Researcher: The target is a DUF4488 domain-containing protein from Cellvibrio.

Target sequence: MKTIYAAVTSLLLVISSWAQAGELTGAWELEYAVYKNSTGEVVGEIKDKTTLSRKVLSDRHFTFITWDKSGKFTVAASGTYSLQGKDYKETVDATSEARLMGKTYEFNCEIKEGVWIHKGLEDGILIEEHWRKIN

Starting nanobody, numbered sequentially along the chain: EVQLVESGGGVVQPGGSLRLSCAASGFTFSKRDMYWYRQAAGIERELIASIYSDGSTYYVKSVKGRFTISRDNSENTMYLQMNSLRAEDTGLYYCATGPATRALLDELLHWGQGTLVTVSS

Predicted complex (target, then binder):
């Protein structure tokens, strides 16, 4: 639950929105991703459902599974997450890919019209991912 | 070209200590996650410790509390301090690096040639 304050005078406050964990709760599917190296060169891109991924969040936990367009499994991971404003962090504690174990991924996140946008820097790679809400 | 060179392996008694080093070149070391793997005879390589670019670490249960991974970004070097060594720690120890993003998980890890650790009385 967020608290909204309105200015009593003609001066309007932009209400500091506290993104609550429930805002992310639900299921999301990967719509687009781009990965760039330190010189800005694209080193990976997901579009047109070339890679499929579904992410499901509860209040404090995340799980995702990724597969290719033929249905072949690629990777799955789960763990805990937190969200403070736009600062999203997730830490992997169970996964099919050992390199993810114990790793914390940090993203600057926002939600626009049902799309959860992740931006971050991991392993020297700039990451931008777009996750669309599904019901 | 990514190059990783391990050193510091040798023969040690049970309960002893060794310090492994991994000298890295050909990439921006400070921005990459680094890993130690080991391979015992007849077994596939297994991850034993990770050190991420933010300095955080992960250890598998069999080495947690005995091994310490660290990095020196100014020297492009990763280390593994191995204490309280046991016979089951015998094997080839490899350093590795590679991306751990969803789109890049299929890229091959870059490996060193390995350094042998033998724990025997």
């Amino acid at each position: 639950m967020k608290t909204i304050y309105a200015a009593v005078t003609s001066l309007l406050l932009v209400i500091s929105s506290w993104a609550q964990a429930g805002e992310l709760t639900g299921a999301w599917e990967l719509e687009y991703a781009v990965y760039k190296n330190s010189t800005g060169e694209v080193v990976g891109e997901i579009k047109d459902k070339t890679t499929l991924s579904r992410k499901v969040l509860s209040d404090r936990h995340f799980t995702f599974i990724t597969w290719d367009k033929s249905g072949k499994f690629t990777v799955a991971a789960s763990g805990t997450y937190s969200l403070q404003g736009k600062d999203y962090k997730e830490t992997v504690d169970a996964t099919s890919e050992a390199r993810l174990m114990g790793k914390t991924y940090e993203f600057n996140c926002e939600i626009k019209e049902g799309v959860w946008i992740h931006k971050g820097l991991e392993d020297g790679i700039l990451i931008e991912e777009h996750w669309r809400k599904i019901n | 070209e990514v190059q990783l060179v391990e050193s510091g392996g040798g023969v040690v008694q049970p309960g002893g200590s060794l310090r492994l080093s991994c000298a890295a070149s050909g990439f921006t070391f400070s921005k990459r996650d680094m890993y130690w793997y080991r391979q015992a005879a007849g077994i596939e390589r297994e991850l034993i410790a990770s050190i991420y670019s933010d300095g955080s670490t992960y250890y598998v249960k069999s080495v947690k509390g005995r091994f310490t991974i660290s990095r020196d970004n100014s020297e492009n070097t990763m280390y593994l301090q191995m204490n309280s060594l046991r016979a089951e720690d015998t094997g080839l120890y490899y350093c590795a690096t590679g991306p751990a993003t969803r789109a890049l998980l299929d890229e091959l890890l870059h490996w060193g040639q390995g350094t042998l650790v033998t724990v025997s009385s």

Modeller: Every structure and binding outcome discussed here is a computational prediction, not a measurement.

Researcher: What happens when the binder takes Gly98 to Asp and Leu105 to Thr, both in CDR3?

Modeller: Predicted binding is weaker, so the starting design remains the current lead. Gly98 only grazes target Asp123, while Leu105 rests against target Val75, Glu97 and Arg99 and makes a backbone hydrogen bond to that arginine. The mutant cannot be placed on the target with confidence, so its contacts offer no explanation, and neither change can be singled out.

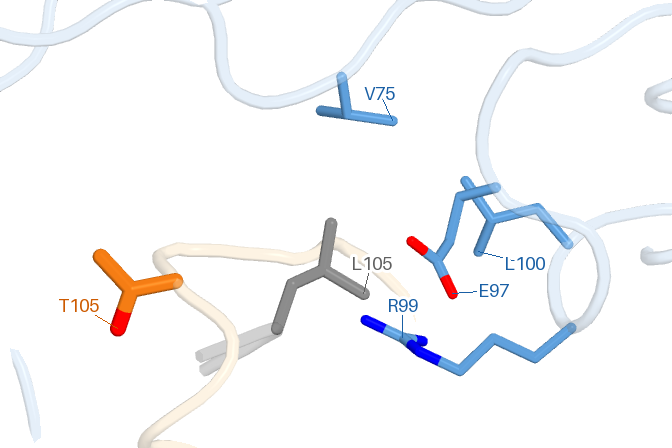
Binder Leu105 to Thr, with the old side chain in gray, the new one in orange, and target Val75, Glu97, Arg99 and Leu100 in blue. The close-ups each come from a single predicted structure, whose polar contacts are dashed; the description keeps to bonds found in a majority of the models.

Researcher: What about Asp33 to Lys in CDR1, with Leu109 to Glu in CDR3?

Modeller: The prediction is about level, and neither change is kept. Asp33 forms a salt bridge with target Lys103 but sits near the like charge of target Asp123. Lys33 gives up the bridge, lies against Asp123 and hydrogen-bonds to the backbone of target Arg99. Glu109 loses the leucine's contact with Arg99. The gains and losses may cancel.

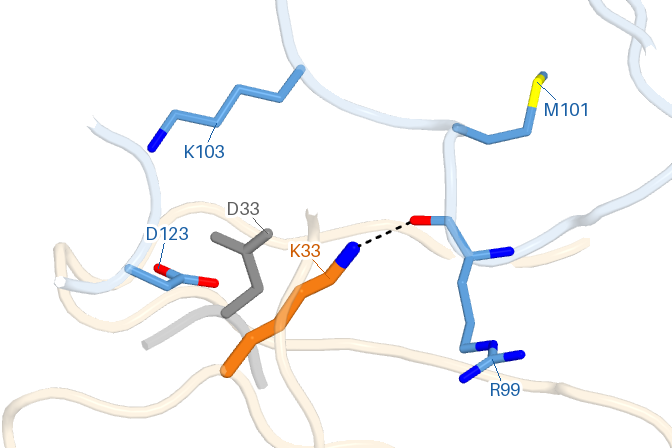
Binder Asp33 to Lys, with target Arg99, Met101, Lys103 and Asp123.

Researcher: And Tyr58 to Asn, in CDR2?

Modeller: Expected affinity hardly moves, so the current lead stays. Either side chain lies against target Met101, which suggests that this contact does not need an aromatic ring.

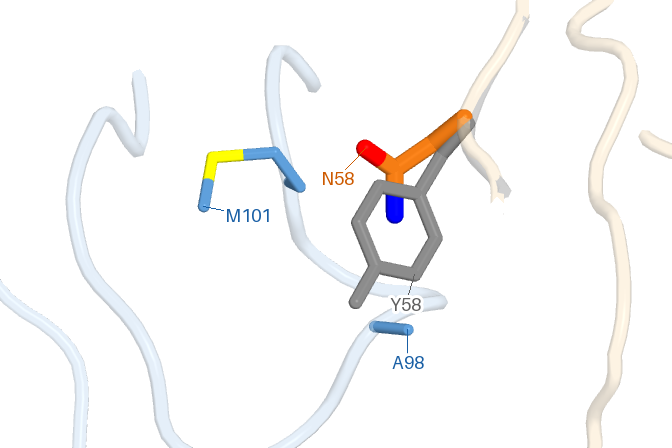
Binder Tyr58 to Asn beside target Ala98 and Met101, with the old binder laid onto the new pose.

Researcher: How does Pro99 to Ala in CDR3 fare?

Modeller: It ties with the current lead in silico and is set aside. The proline only brushes target Arg99 and Asp123. Alanine meets target Ile125, but binder Leu104 loses contact with target Val43, perhaps an even trade of nonpolar surface.

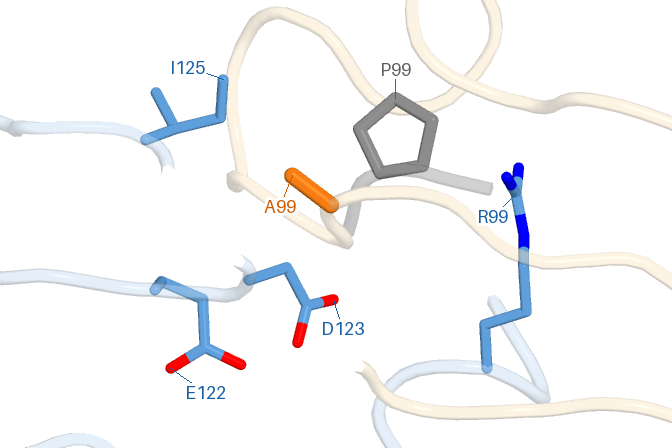
Binder Pro99 to Ala, with target Arg99, Glu122, Asp123 and Ile125.

Researcher: Suppose Tyr58 to Asn comes with Arg102 to Gln and Ala103 to Leu in CDR3.

Modeller: That mutant comes out ahead in the prediction and becomes the current lead. Arg102 touches target Phe64 and Trp131 and pairs with target Glu129, but lies near the positive target Lys55. Neutral Gln102 settles against target Phe64, Leu100 and Tyr105 and hydrogen-bonds to target Glu90. Where Ala103 meets target Tyr35, the larger Leu103 reaches target Leu30, Ile46, Glu129 and Trp131. Asn58 now bonds to the backbone of target Ala98. Better filling of a largely hydrophobic surface probably helps, since Asn58 alone makes little difference, but the two CDR3 changes cannot be separated.

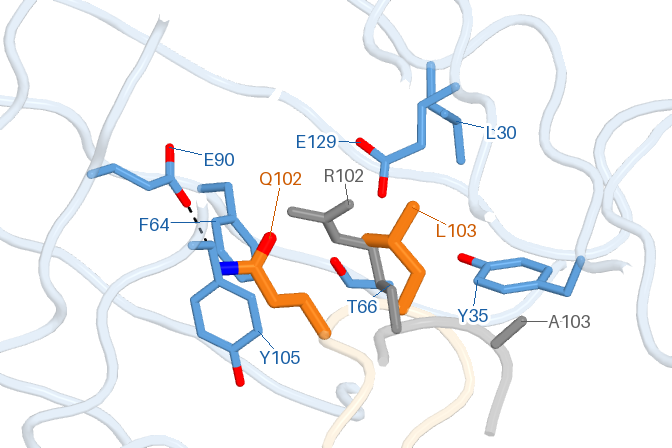
Binder Arg102 to Gln and Ala103 to Leu, with target Leu30, Tyr35, Phe64, Thr66, Glu90, Tyr105 and Glu129.

Researcher: What does the neighboring change, Thr101 to Ile, do?

Modeller: It is expected to enhance affinity, and it is carried forward. In the current lead, Thr101 contacts target Tyr35. Isoleucine keeps that contact and adds target Glu122, Ile125 and Ile127. Both side chains are branched near the backbone, but isoleucine is longer and has no hydroxyl, which likely suits those nonpolar target isoleucines.

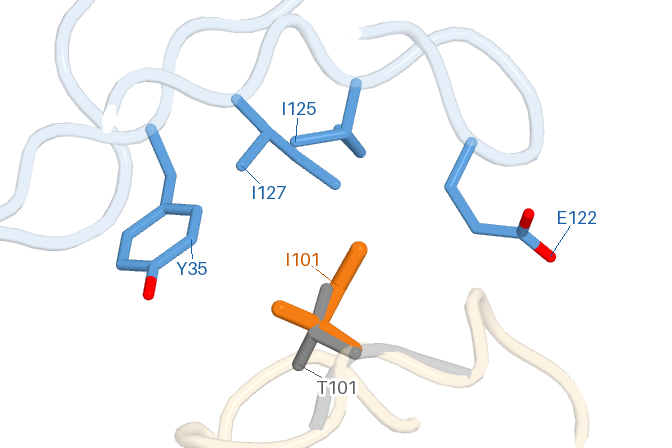
Binder Thr101 to Ile, with target Tyr35, Glu122, Ile125 and Ile127.

Researcher: And Leu103 to Phe?

Modeller: This mutant underperforms in silico, so leucine stays. Both residues contact target Leu30, Phe64, Glu129 and Trp131, but phenylalanine loses target Ile46 and Thr66. A flat, rigid ring may fit this surface less well than an aliphatic chain.

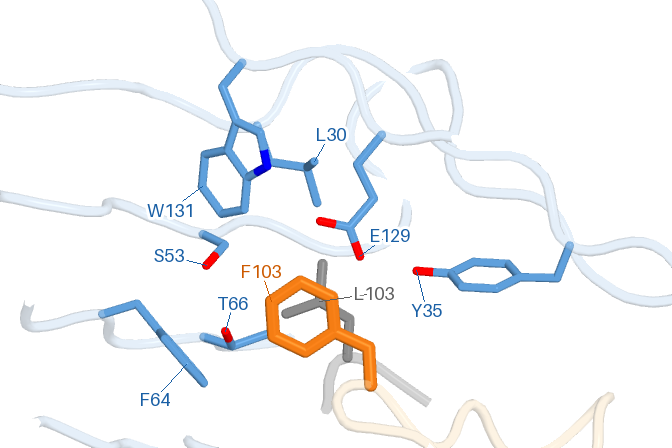
Binder Leu103 to Phe, with target Leu30, Tyr35, Ser53, Phe64, Thr66, Glu129 and Trp131.

Researcher: In CDR2, what comes of Tyr52 to Phe?

Modeller: Predicted binding is essentially unchanged, and the current lead stands. Tyrosine only skims target Ala98, Arg99 and Met101, and phenylalanine skims the latter two. The hydroxyl seems to contribute little in this pose.

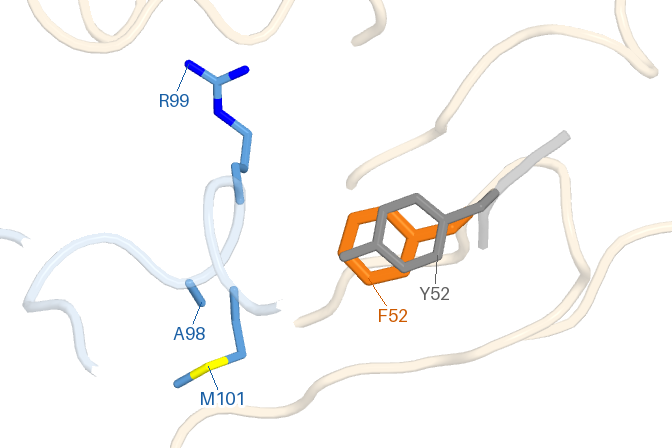
Binder Tyr52 to Phe, with target Ala98, Arg99 and Met101.

Researcher: What about Tyr52 to Arg?

Modeller: By the model, this mutant is more likely to bind, and it becomes the current lead. In place of the tyrosine's glancing contacts, arginine hydrogen-bonds to the backbone of target Arg99 and Met101 and lies along target Lys103. Its reach and hydrogen-bond donors apparently outweigh the cost of sitting near that lysine's positive charge.

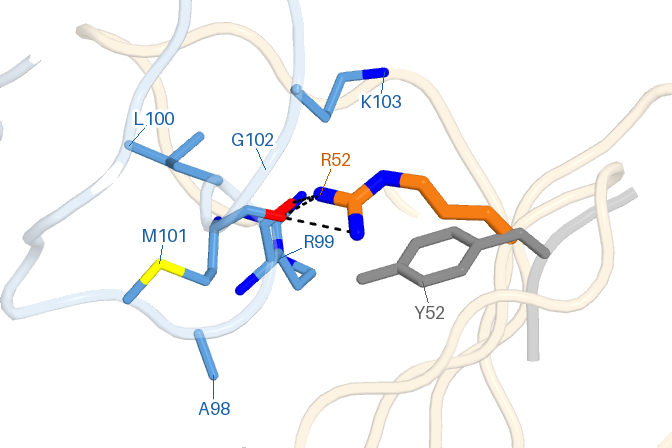
Binder Tyr52 to Arg, with the target stretch from Ala98 to Lys103.

Researcher: How do Arg52 to Tyr, Ile101 to Leu and Gln102 to Leu do together?

Modeller: They come out far behind in the prediction and are dropped. Tyr52 keeps the backbone bond to target Arg99 but loses the one to target Met101. Leu101 touches the same target residues as isoleucine. Leu102 retains the glutamine's packing but cannot hydrogen-bond to target Glu90. Undoing the favorable Arg52 plausibly accounts for some of the loss, though each change's share is unknown.

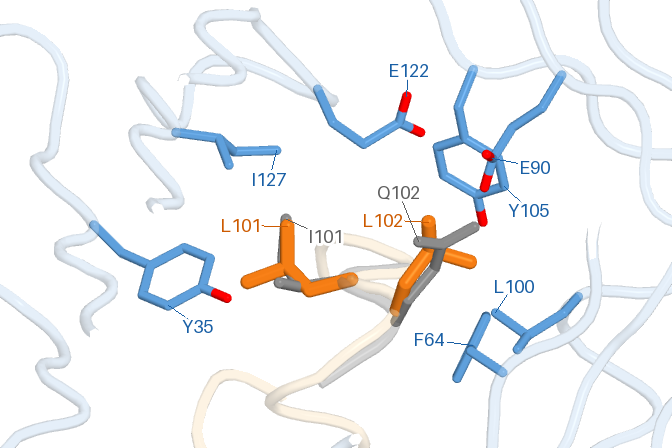
Binder Gln102 to Leu and Ile101 to Leu, with target Tyr35, Phe64, Glu90, Leu100, Tyr105, Glu122 and Ile127.

Researcher: And Arg52 to Phe with Leu109 to Glu?

Modeller: The pair outperforms the current lead in silico, and both changes are kept. Phe52 gives up the arginine's backbone bonds and rests on target Gly102 and Lys103, with no charge to repel the lysine. Leu109 has only a marginal contact with target Arg99, and Glu109 has no stable partner, while binder Asp106 and Leu108 gain contacts with Arg99. Relief of repulsion may help, but phenylalanine alone merely matches tyrosine in the earlier mutant, so the gain cannot be assigned to it.

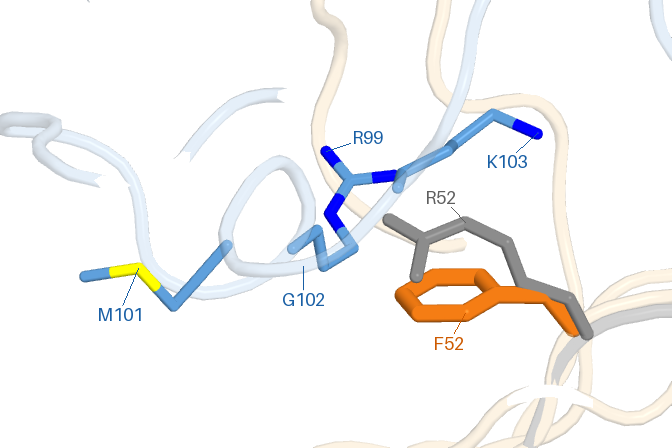
Binder Arg52 to Phe beside target Arg99, Met101, Gly102 and Lys103, with the old binder laid onto the new pose.

Researcher: What follows from Asp33 to Ser, Phe52 to Tyr and Leu105 to Tyr?

Modeller: Predicted binding is much weaker, so none is adopted. Ser33 hydrogen-bonds to target Asp123 but forfeits the salt bridge to target Lys103, and binder Arg32 loses its own bridge to Asp123. Tyr52 adds bonds to the target backbone, while binder Tyr105 trades target Leu100 for target Val75 and a backbone bond to Arg99. The new hydrogen bonds may not make up for the lost charge pairs.

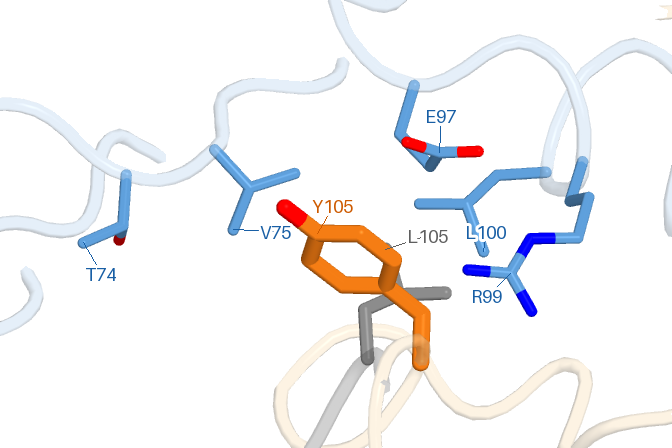
Binder Leu105 to Tyr, with target Thr74, Val75, Glu97, Arg99 and Leu100.

Researcher: How about Gln102 to Ile with Leu103 to Met?

Modeller: It is a draw in the prediction, leaving the current lead in place. Ile102 loses the bond to target Glu90 but still covers target Phe64, Leu100 and Tyr105. Flexible Met103 keeps target Leu30 and Trp131, exchanging target Phe64 and Thr66 for Ile46 and Ser53. The Glu90 bond therefore seems dispensable, at least in this combination.

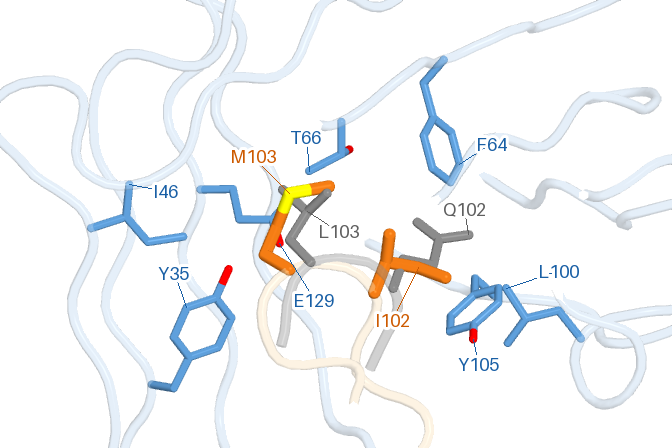
Binder Leu103 to Met and Gln102 to Ile, with target Tyr35, Ile46, Phe64, Thr66, Leu100, Tyr105 and Glu129.

Researcher: What of Asp54 to Asn and Asn58 to Tyr in CDR2, together with Leu105 to Tyr?

Modeller: The combination is expected to reduce affinity and is not kept. Asp54 hardly reaches target Thr104, and Asn54 has no lasting contact. Tyr58 keeps target Met101 and adds target Gly102. Binder Tyr105 holds target Glu97 but again loses target Leu100. The bulky ring could be a poor fit there, although no mutant isolates it.

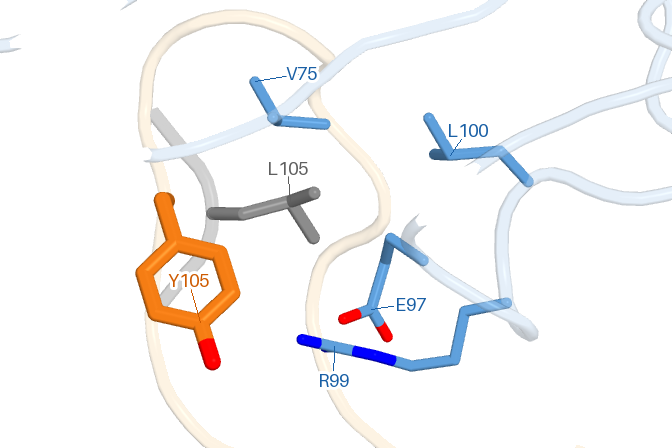
Binder Leu105 to Tyr, with target Val75, Glu97, Arg99 and Leu100.

Researcher: And Gln102 to Ser on its own?

Modeller: The model makes this mutant less likely to bind, so glutamine stays. Serine still touches target Phe64 but loses target Leu100, Tyr105 and the bond to Glu90. Since the Ile102 mutant holds level without that bond, serine is probably too short to supply the packing.

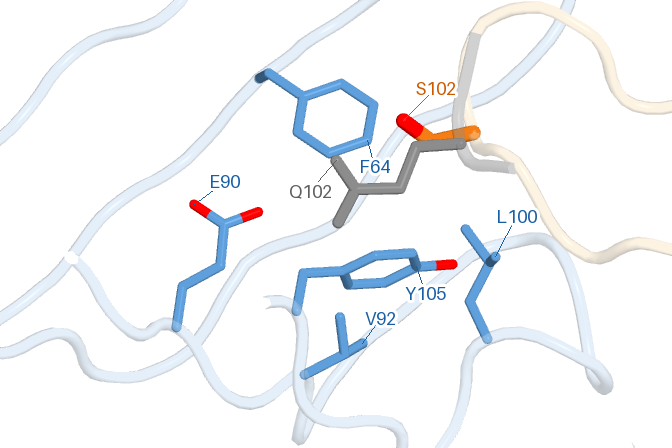
Binder Gln102 to Ser, with target Phe64, Glu90, Val92, Leu100 and Tyr105.

Researcher: What happens with Ala100 to Tyr and Leu105 to Asn in CDR3?

Modeller: Computed binding is about the same, and the current lead is retained. Ala100 touches target Lys103 and makes a backbone bond to target Tyr105. Tyr100 instead lies against target Arg99 and Leu100, with a backbone bond to target Asp123. Asn105 leaves target Glu97 and Leu100, touches target Val75, and hydrogen-bonds to target Arg99 and the backbone of Thr74. The tyrosine may be taking over the leucine's cover of Leu100.

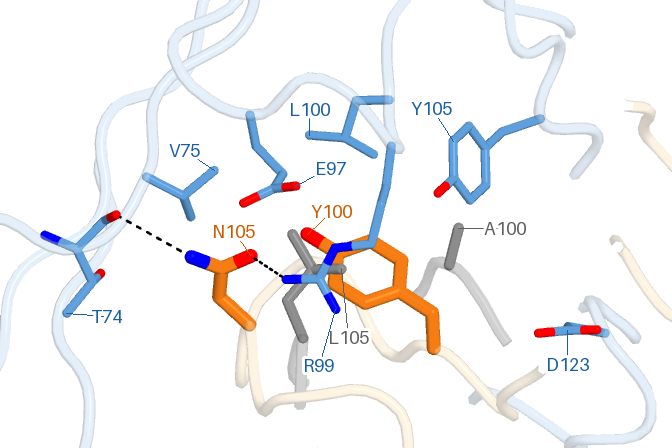
Binder Ala100 to Tyr and Leu105 to Asn, with target Thr74, Val75, Glu97, Arg99, Leu100, Tyr105 and Asp123.

Researcher: How does Leu103 to Phe fare on the current lead?

Modeller: It comes out behind in the prediction here too, and is discarded. The ring leaves target Phe64 and Trp131 for target Tyr35, Ile46, Thr51 and Ser53. Binder Gln102 gains a bond to target Thr66 but loses target Glu90, Leu100 and Tyr105, suggesting that the ring dislodges its neighbor.

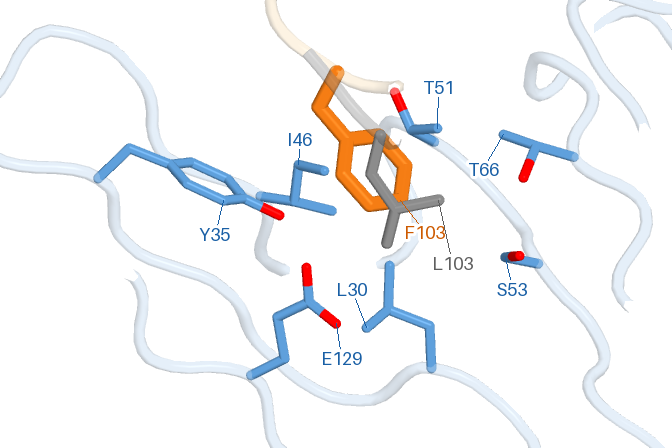
Binder Leu103 to Phe, with target Leu30, Tyr35, Ile46, Thr51, Ser53, Thr66 and Glu129.

Researcher: And Arg32 to Glu in CDR1, with Ala100 to Ser and Leu103 to Phe?

Modeller: That mutant underperforms in silico, so the current lead holds. Reversing the charge at binder position 32 removes the salt bridge to target Asp123. Ser100 keeps the alanine's contacts and adds a backbone bond to Asp123. Phe103 again leaves target Phe64 and Trp131, and binder Gln102 loses target Glu90. Phenylalanine is unfavorable alone, so the other changes need not be at fault.

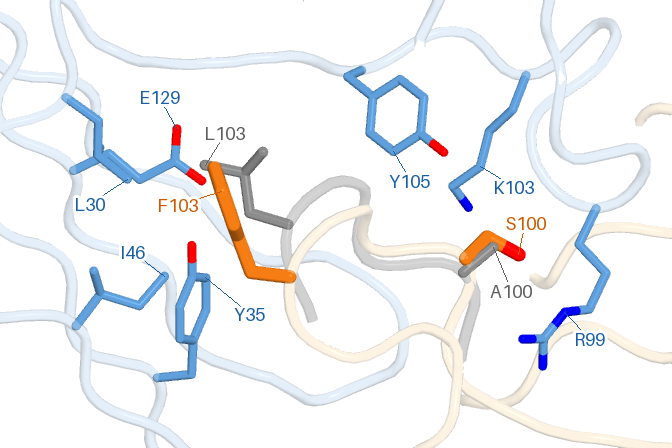
Binder Leu103 to Phe and Ala100 to Ser, with target Leu30, Tyr35, Ile46, Arg99, Lys103, Tyr105 and Glu129.

Researcher: Which design is best overall?

Modeller: The one carrying Tyr52 to Phe, Tyr58 to Asn, Thr101 to Ile, Arg102 to Gln, Ala103 to Leu and Leu109 to Glu. It comes out far ahead of the start in the prediction, and its interface is modelled with confidence.

Its sequence is: EVQLVESGGGVVQPGGSLRLSCAASGFTFSKRDMYWYRQAAGIERELIASIFSDGSTNYVKSVKGRFTISRDNSENTMYLQMNSLRAEDTGLYYCATGPAIQLLLDELEHWGQGTLVTVSS

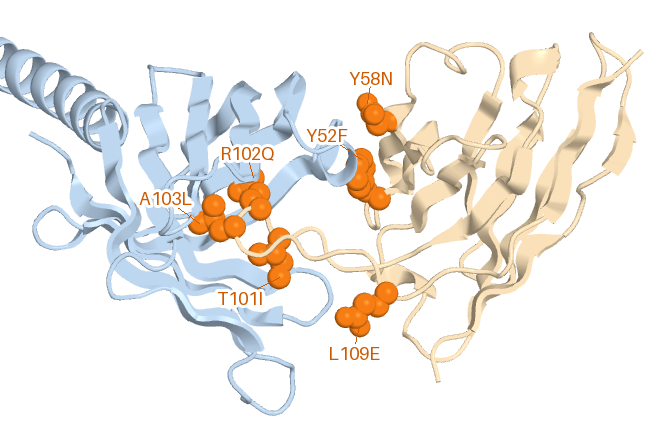
The whole final complex, with the target in pale blue, the binder in pale orange, and the side chains that differ from the start as orange spheres.

Researcher: So what does this target want from a binder?

Modeller: The predictions favor close packing by binder positions 101 to 103 in CDR3. At 101, they prefer isoleucine to threonine against target Tyr35, Ile125 and Ile127. At 102, they favor an uncharged side chain large enough to span target Phe64, Leu100 and Tyr105, with glutamine also reaching Glu90. At 103, they favor leucine against target Leu30 and Trp131, and tolerate methionine alongside Ile102.

Around that core, the best design keeps salt bridges from binder Arg32 to target Asp123 and from binder Asp33 to target Lys103. Binder position 52 does best near Lys103 as arginine or, paired with Glu109, as phenylalanine. Binder Leu105 covers target Glu97 and Leu100, though asparagine is tolerated there alongside Tyr100.

The predictions argue most directly against phenylalanine at binder position 103 and serine at 102. Tyrosine at 105, loss of the CDR1 salt bridges together, and Asp98 with Thr105 also look unfavorable, but that evidence comes only from combined changes.